The target is the ribosomal protein L7Ae-like RNA K-turn-binding protein from Pectinatus: MLDNKQQRLANLLSMASRANKIISGDFAISKAVAAGGVKLLLVAGDIASSTSLEYREIASKYRIPLIILEIDKHNLGYCIGKNERAAVAVCDEGFAEALKKILE

The starting design is a 93-residue minibinder: MMEEFVEFANVALEFLADFNEDPKAKKKDKEEAIRKALKYVAAFEDGKPTKEDGREMISFILRLQKKFPKGKKKYGKRIEKARKRLEKAIEES

Folding the sequences together gives this model.
Amino acid sequence: MLDNKQQRLANLLSMASRANKIISGDFAISKAVAAGGVKLLLVAGDIASSTSLEYREIASKYRIPLIILEIDKHNLGYCIGKNERAAVAVCDEGFAEALKKILE
Amino acid sequence: MMEEFVEFANVALEFLADFNEDPKAKKKDKEEAIRKALKYVAAFEDGKPTKEDGREMISFILRLQKKFPKGKKKYGKRIEKARKRLEKAIEES
Repeated sequence: MLDNKQQRLANLLSMASRANKIISGDFAISKAVAAGGVKLLLVAGDIASSTSLEYREIASKYRIPLIILEIDKHNLGYCIGKNERAAVAVCDEGFAEALKKILE
Repeated sequence: MMEEFVEFANVALEFLADFNEDPKAKKKDKEEAIRKALKYVAAFEDGKPTKEDGREMISFILRLQKKFPKGKKKYGKRIEKARKRLEKAIEES
């Protein structure tokens, strides 16, 4: 039985990635956050506590919504056509709002 | 109607995600598919999809199948099954 919520999340992340509205990789995310284009941070649920804290601190500093996902870093990377990803930055308000609604 | 709307929307989102990866699809059509996907998610997540939301979603997916034969082959049976259930629910609501 498919989890409708998880399937919608995966599909929307795939579309956002194909639309070039996703940034991933710690350095690239830090750069994008400092530049002011990030609308939402999504963090995989299985990353180390210290890494999670770093993302939460960045999100707090720049006042960016952050959501800790139930999916792991392997599945997060898969959703955007990449290898493992600890976090992704969503750089479009439309995708960010849709993702927040799915995840609330 | 909510259950049937979600069932069709899930198939539609899979179909649209594959369409966006199709190198033969025109950029304009890919941009429209993204807008529609966001619209469908918003309608479901607000908890109030209307009959017209359901009809418009069906109409768009059926039209896009003509431009995406690979997706029609992959998803056509699931789309048809979900469409029949949603149209019945719309008629009965």

The site lies on the target's helices. One stretch carries polar N4, Q7, N11 and S14, positively charged R8 and R18, and nonpolar L12, M15 and A19. Another supplies G94, F95, A98, I102 and positively charged K101.

All structures and binding effects here are computed predictions, not experimental findings. Each mutant is made from the current lead and compared with it. At first that is the starting design, which has no reliably predicted position on the target.

## Mutant 1: N10W+L13W+E14Y

Does N10W+L13W+E14Y compromise binding? Yes, it is predicted to. Three large aromatic side chains go onto the binder's first helix, yet its placement stays uncertain, so no contacts can explain the loss. The starting design remains the current lead.

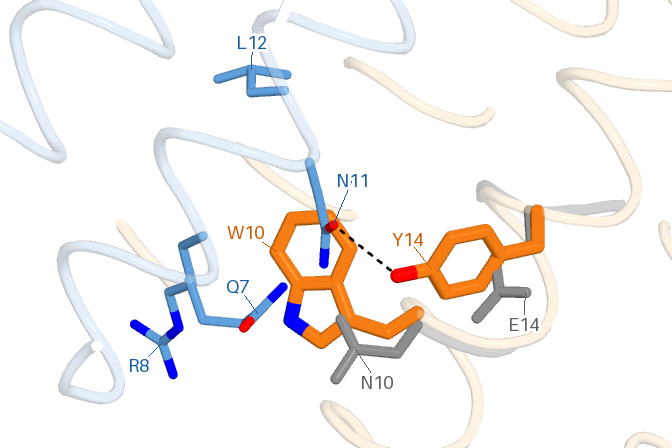
N10W and E14Y near target Q7, R8, N11 and L12, with the old binder overlaid on the new pose, old side chains gray, new ones orange and target residues blue. Each close-up shows one of several predicted models, with close polar atoms joined by dashes; some don't hold up in repeat predictions, and the text doesn't count them.

## Mutant 2: E14I

What does E14I do to affinity for the target? It lowers the predicted affinity and is dropped. A branched hydrocarbon replaces an acid on the binder's first helix. Neither version docks convincingly, leaving the cause open.

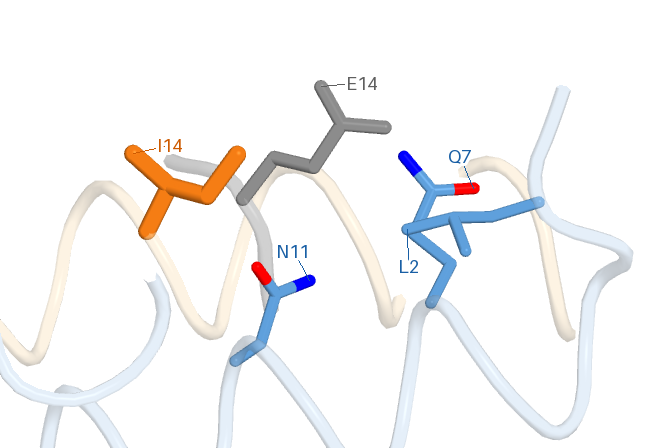
E14I with target L2, Q7 and N11.

## Mutant 3: L38V

What is the net effect of giving the current lead L38V? A net loss in predicted binding. Valine is shorter than leucine and generally less suited to a helix, which might matter in the binder's second helix, but there is no dependable interface to inspect. Leucine stays.

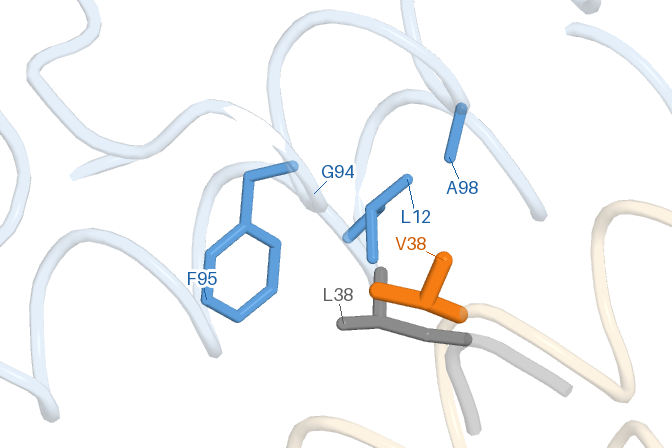
L38V with target L12, G94, F95 and A98.

## Mutant 4: L38R+F44Q+R78E

Which direction does binding move with L38R+F44Q+R78E? Downward, in the prediction. The binder loses two hydrophobic side chains from its second helix and reverses a charge on its fourth. With its placement still unresolved, contacts offer no explanation. None of the mutations is kept.

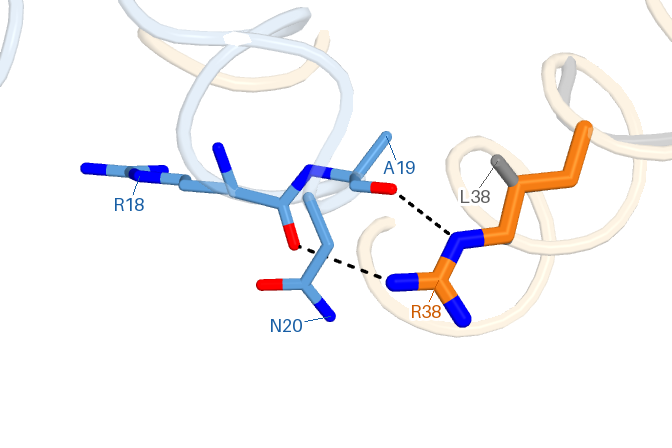
L38R with target R18, A19 and N20, the old binder superimposed on the new pose.

## Mutant 5: N20M

Does N20M compromise binding? It doesn't; it greatly strengthens predicted binding, and this mutant becomes the current lead. The binder now takes up a well-defined position. Its M20, on the first helix, rests against target M15 and R18 and makes a backbone hydrogen bond to R18. A side chain less polar than asparagine plausibly suits the patch formed by the target's methionine and the hydrocarbon stem of its arginine.

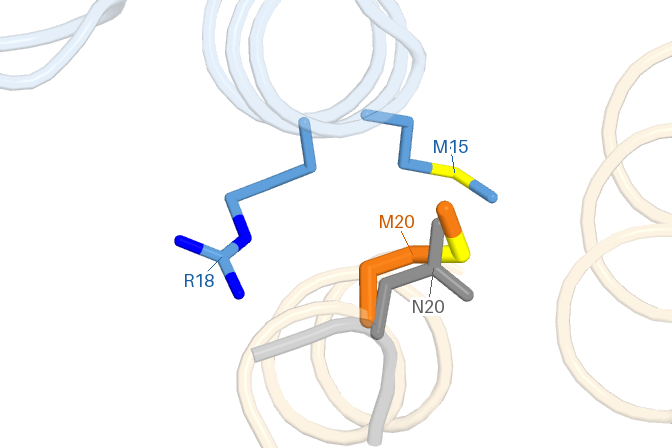
N20M with target M15 and R18.

## Mutant 6: E45Q

What does E45Q do to affinity? It lowers the predicted affinity sharply. On the binder's second helix, E45 forms a salt bridge with target R8 and lies against K101 and I102. Glutamine preserves that packing and hydrogen bonds to the backbone of target A98, while binder A17 gains a backbone hydrogen bond to target R18. The salt bridge is lost, however, and the neutral bonds apparently cannot replace it. Glutamate stays.

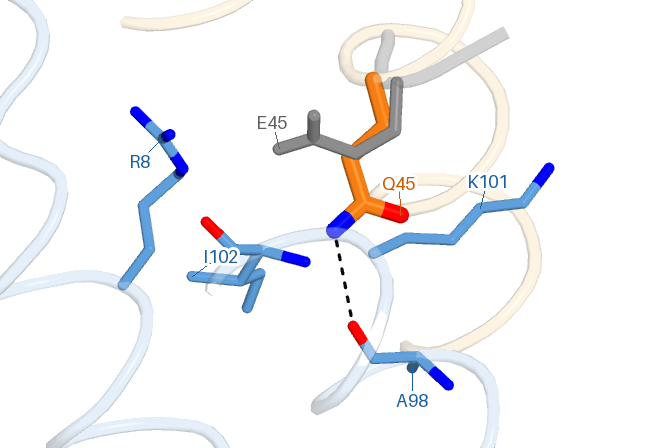
E45Q with target R8, A98, K101 and I102.

## Mutant 7: L13D+E14T+D46Q

What is the net effect of L13D+E14T+D46Q? A large loss in predicted binding, so the set is discarded. In the current lead, L13 packs against target R8 and N11, E14 grazes target Q7 and N11, and D46 forms a salt bridge with target K101. The mutant no longer docks reliably. Losing nonpolar packing or a charge pair could be responsible, but the effects cannot be separated.

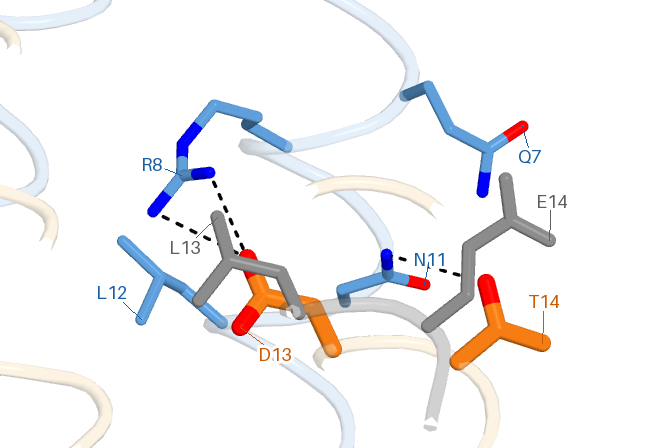
L13D and E14T with target Q7, R8, N11 and L12.

## Mutant 8: E21G

Which direction does binding move with E21G? Upward, by prediction, making this the current lead. Binder E21 leans on target R18, whereas glycine hardly reaches it. Meanwhile binder A17, a helical turn away, gains a backbone hydrogen bond to that arginine. Removing the side chain may let target R18 settle closer to the binder's backbone.

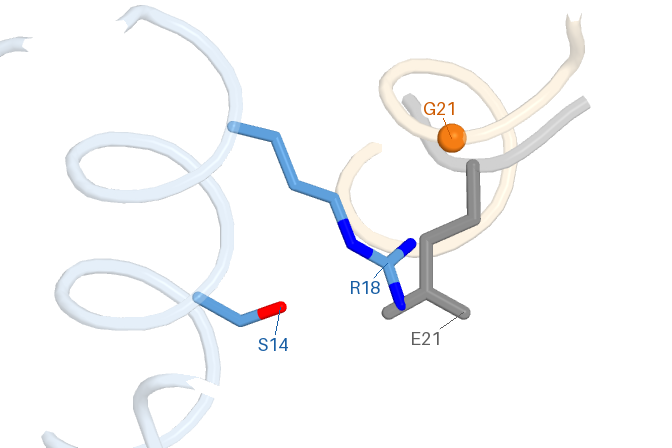
E21G with target S14 and R18.

## Mutant 9: V6E

Is binding compromised by V6E? No, it is predicted to strengthen, and the mutation is carried forward. Valine, early in the binder's first helix, only brushes target R8. Glutamate forms a salt bridge with it and both packs against and hydrogen bonds to target N4. Binder N10 also gains a hydrogen bond to that asparagine. A longer, acidic side chain seems well matched to this polar end of the site.

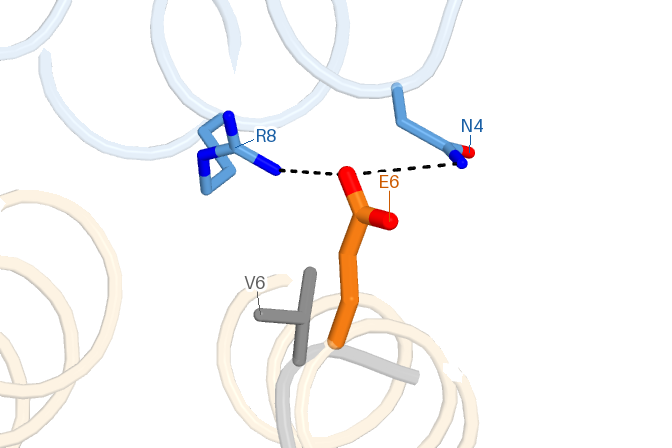
V6E with target N4 and R8.

## Mutant 10: E6L+L16Y+A33G

What does E6L+L16Y+A33G do to affinity? It lowers the computed affinity steeply and is rejected. Leucine at binder position 6 gives up the hydrogen bond to target N4 and the salt bridge with R8, and binder F44 loses its packing on that arginine. Binder position 16 still lies against target M15, which position 33 still only skims. The lost polar bonds are a likely cause, although glycine could also destabilize the second helix.

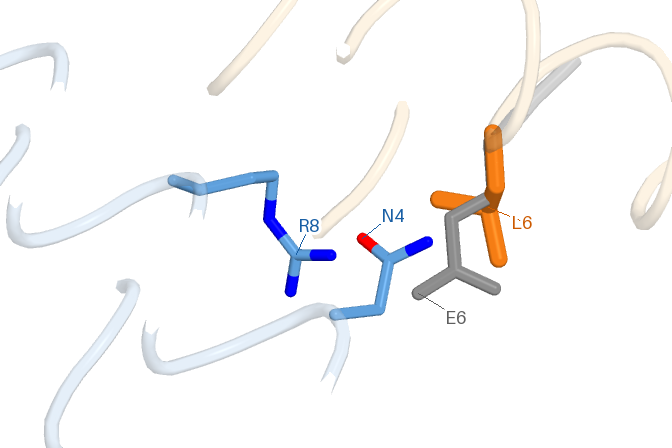
E6L with target N4 and R8.

## Mutant 11: V41M+G47P+S93D

What is the net effect of V41M+G47P+S93D? A net loss in modelled binding, so the current lead stands. Binder V41 nestles against target L12 and I102; methionine leaves them and just grazes R8. Binder A42 and A43 pick up contacts, but E45 loses its packing on target K101 and I102, and D46 its salt bridge with K101. The other two mutations lie in loops without lasting target contact, suggesting, without proving, that methionine fits poorly.

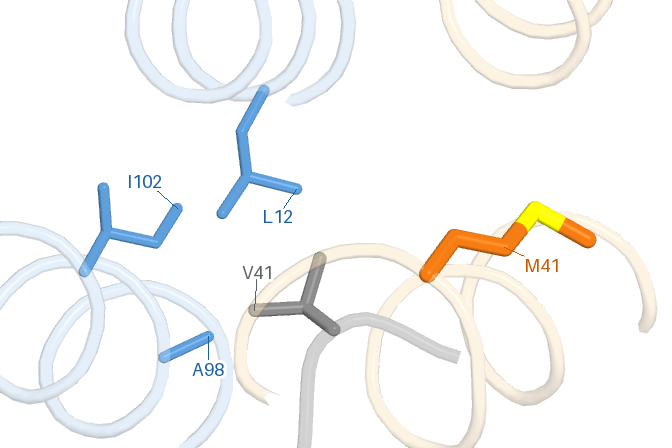
V41M with target L12, A98 and I102.

## Mutant 12: N10D+A37L+F44L

Which way does binding move with N10D+A37L+F44L? Far downward, in the prediction, and the set is dropped. Binder position 10 trades a hydrogen bond to target N4 for a salt bridge with R8, position 37 stays against target M15, and position 44 loses its hold on target R8. Nearby packing shifts too: binder L13 moves from target R8 to L12, which binder V41 no longer packs against. The added charge pair apparently cannot offset the combined disturbance.

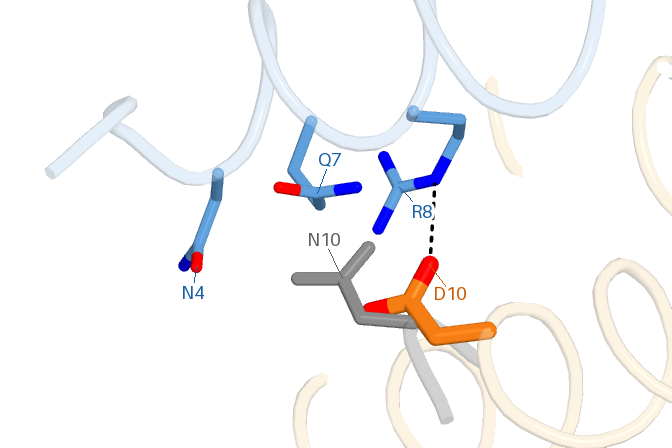
N10D with target N4, Q7 and R8.

## Mutant 13: L13H

Does L13H compromise binding? Yes, predicted binding suffers badly. Binder L13 lies against target R8 and N11, while histidine keeps only N11. A new backbone hydrogen bond from binder N10 to target N11 does not compensate. Leucine probably covers the arginine's hydrocarbon stem better than a polar ring can, and it is retained.

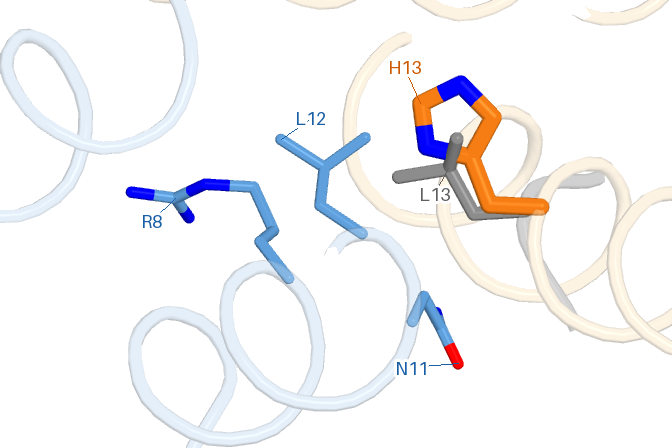
L13H with target R8, N11 and L12.

## Mutant 14: A9L+A42V+F44Y

What does A9L+A42V+F44Y do to affinity? It raises the predicted affinity, and all three mutations join the current lead. Binder L9 reaches target R8, where alanine has no stable contact. Binder V42 turns a glancing touch on target K101 into packing against A98 and K101, and Y44 preserves the aromatic contact with target R8. Binder L38 and D46 also gain packing on target L12 and K101, respectively. A more closely filled interface is a reasonable explanation, though no single mutation can take the credit.

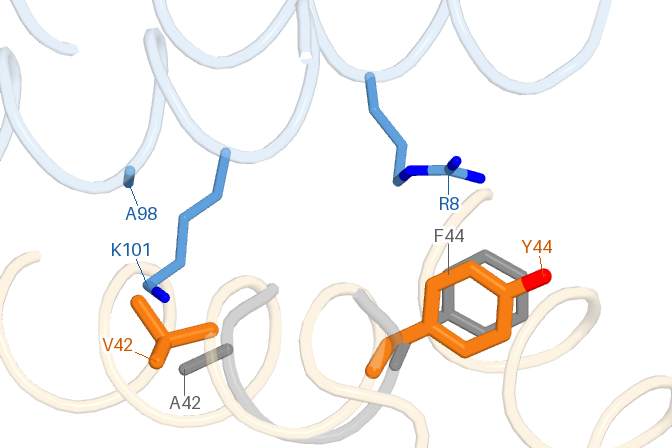
A42V and F44Y with target R8, A98 and K101.

## Mutant 15: E31D

What is the net effect of E31D? Essentially none on predicted binding. The mutation shortens an acid on the binder's second helix, and neither version consistently touches the target, which fits the result. The current lead is unchanged.

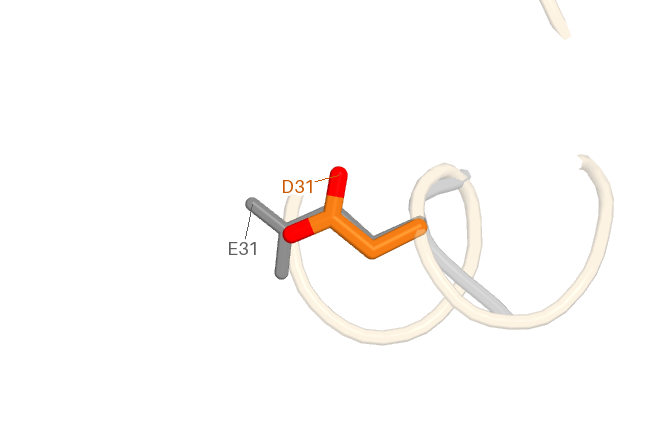
E31D, with no target residue near enough to be drawn.

## Mutant 16: L16W

Which direction does binding move with L16W? Nowhere; the prediction stays about flat. Leucine and tryptophan at this binder position both rest on target M15, so the larger ring seems to add little useful contact. Leucine stays.

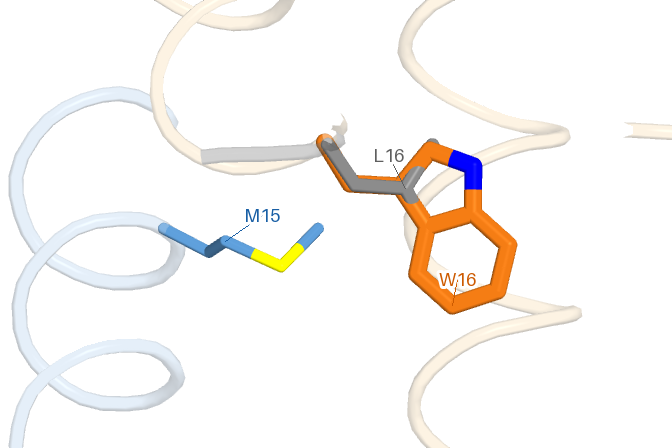
L16W with target M15.

## Mutant 17: L13Y+D18E+G21Q

Does L13Y+D18E+G21Q compromise binding? Yes, severely, according to the prediction. Binder Y13 packs against target N11, L12 and M15 but gives up leucine's contact with R8. Binder position 18 remains at the fringe of target R18, while Q21 gains packing and a hydrogen bond there. Among other shifts, binder L9, N10 and A37 lose their contacts with target R8, N4 and M15, respectively. As with L13H, poorer packing around target R8 may contribute, though tyrosine is not tested alone. The set is discarded.

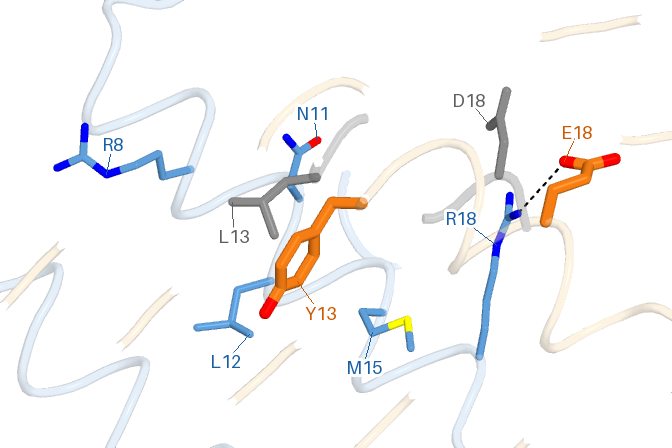
L13Y and D18E with target R8, N11, L12, M15 and R18.

## Mutant 18: M20T

What does M20T do to affinity? It leaves the predicted affinity about the same. Binder M20 now packs against target M15, R18 and A19, while threonine only skims the first two. Binder A17 takes over from L16 in packing on target M15. Methionine is retained, but its reach appears dispensable here, perhaps because the rest of the interface now holds the binder in place.

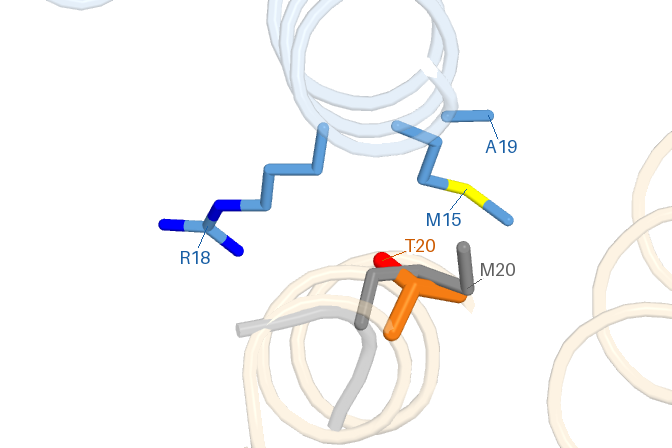
M20T with target M15, R18 and A19.

## Mutant 19: A17D

What is the net effect of A17D? No appreciable change in predicted binding, so alanine stays. Aspartate keeps the backbone hydrogen bond to target R18 and adds a salt bridge with it, hydrogen bonds to target N11 and S14, and packing on M15. Binder N10 gains a hydrogen bond to target R8, while binder M20 loses target A19. The cost of stripping water from the acid may cancel the benefit of the new bonds.

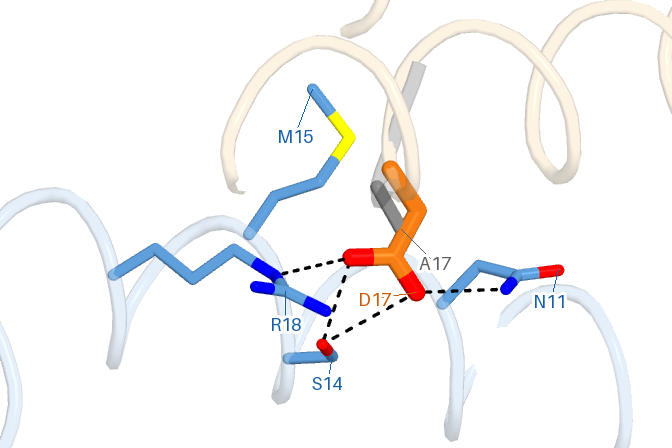
A17D with target N11, S14, M15 and R18.

## The best design and what the target favors

Mutant 14 is the best overall. It carries V6E+A9L+N20M+E21G+A42V+F44Y, has a confidently modelled interface, and is predicted to bind far better than the start.

Its sequence is: MMEEFEEFLNVALEFLADFMGDPKAKKKDKEEAIRKALKYVVAYEDGKPTKEDGREMISFILRLQKKFPKGKKKYGKRIEKARKRLEKAIEES

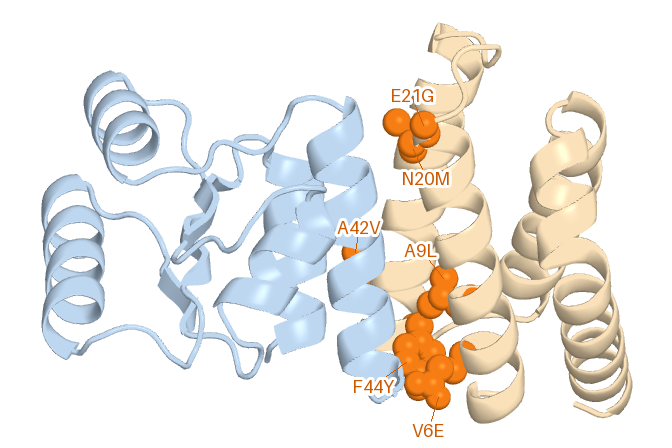
The whole final complex, with the target pale blue, the binder pale orange and side chains that differ from the start as orange spheres.

The predictions favor a binder whose first two helices surround target R8 with both charge and packing. Glutamates at binder positions 6 and 45 supply the salt bridges, while leucines at 9 and 13 and an aromatic ring at 44 lie against the arginine. Binder N10 hydrogen bonds to target N4, and binder D46 pairs with target K101.

Nonpolar side chains at binder positions 34, 38, 41 and 42 cover the target surface formed by L12, G94, F95, A98 and I102, and binder positions 16, 20 and 37 meet target M15. There is latitude near that methionine: binder position 16 accepts leucine or tryptophan, 17 alanine or aspartate, and 20 methionine or threonine. Beside target R18, glycine is favored over glutamate at binder position 21.

The predictions argue most directly against neutralizing binder E45, replacing L13 with histidine, or leaving asparagine at 20. Combined mutations also suggest avoiding a longer side chain at 41, or the loss of the acid at 6 or the ring at 44. New contacts elsewhere are not expected to repay the loss of those around target R8.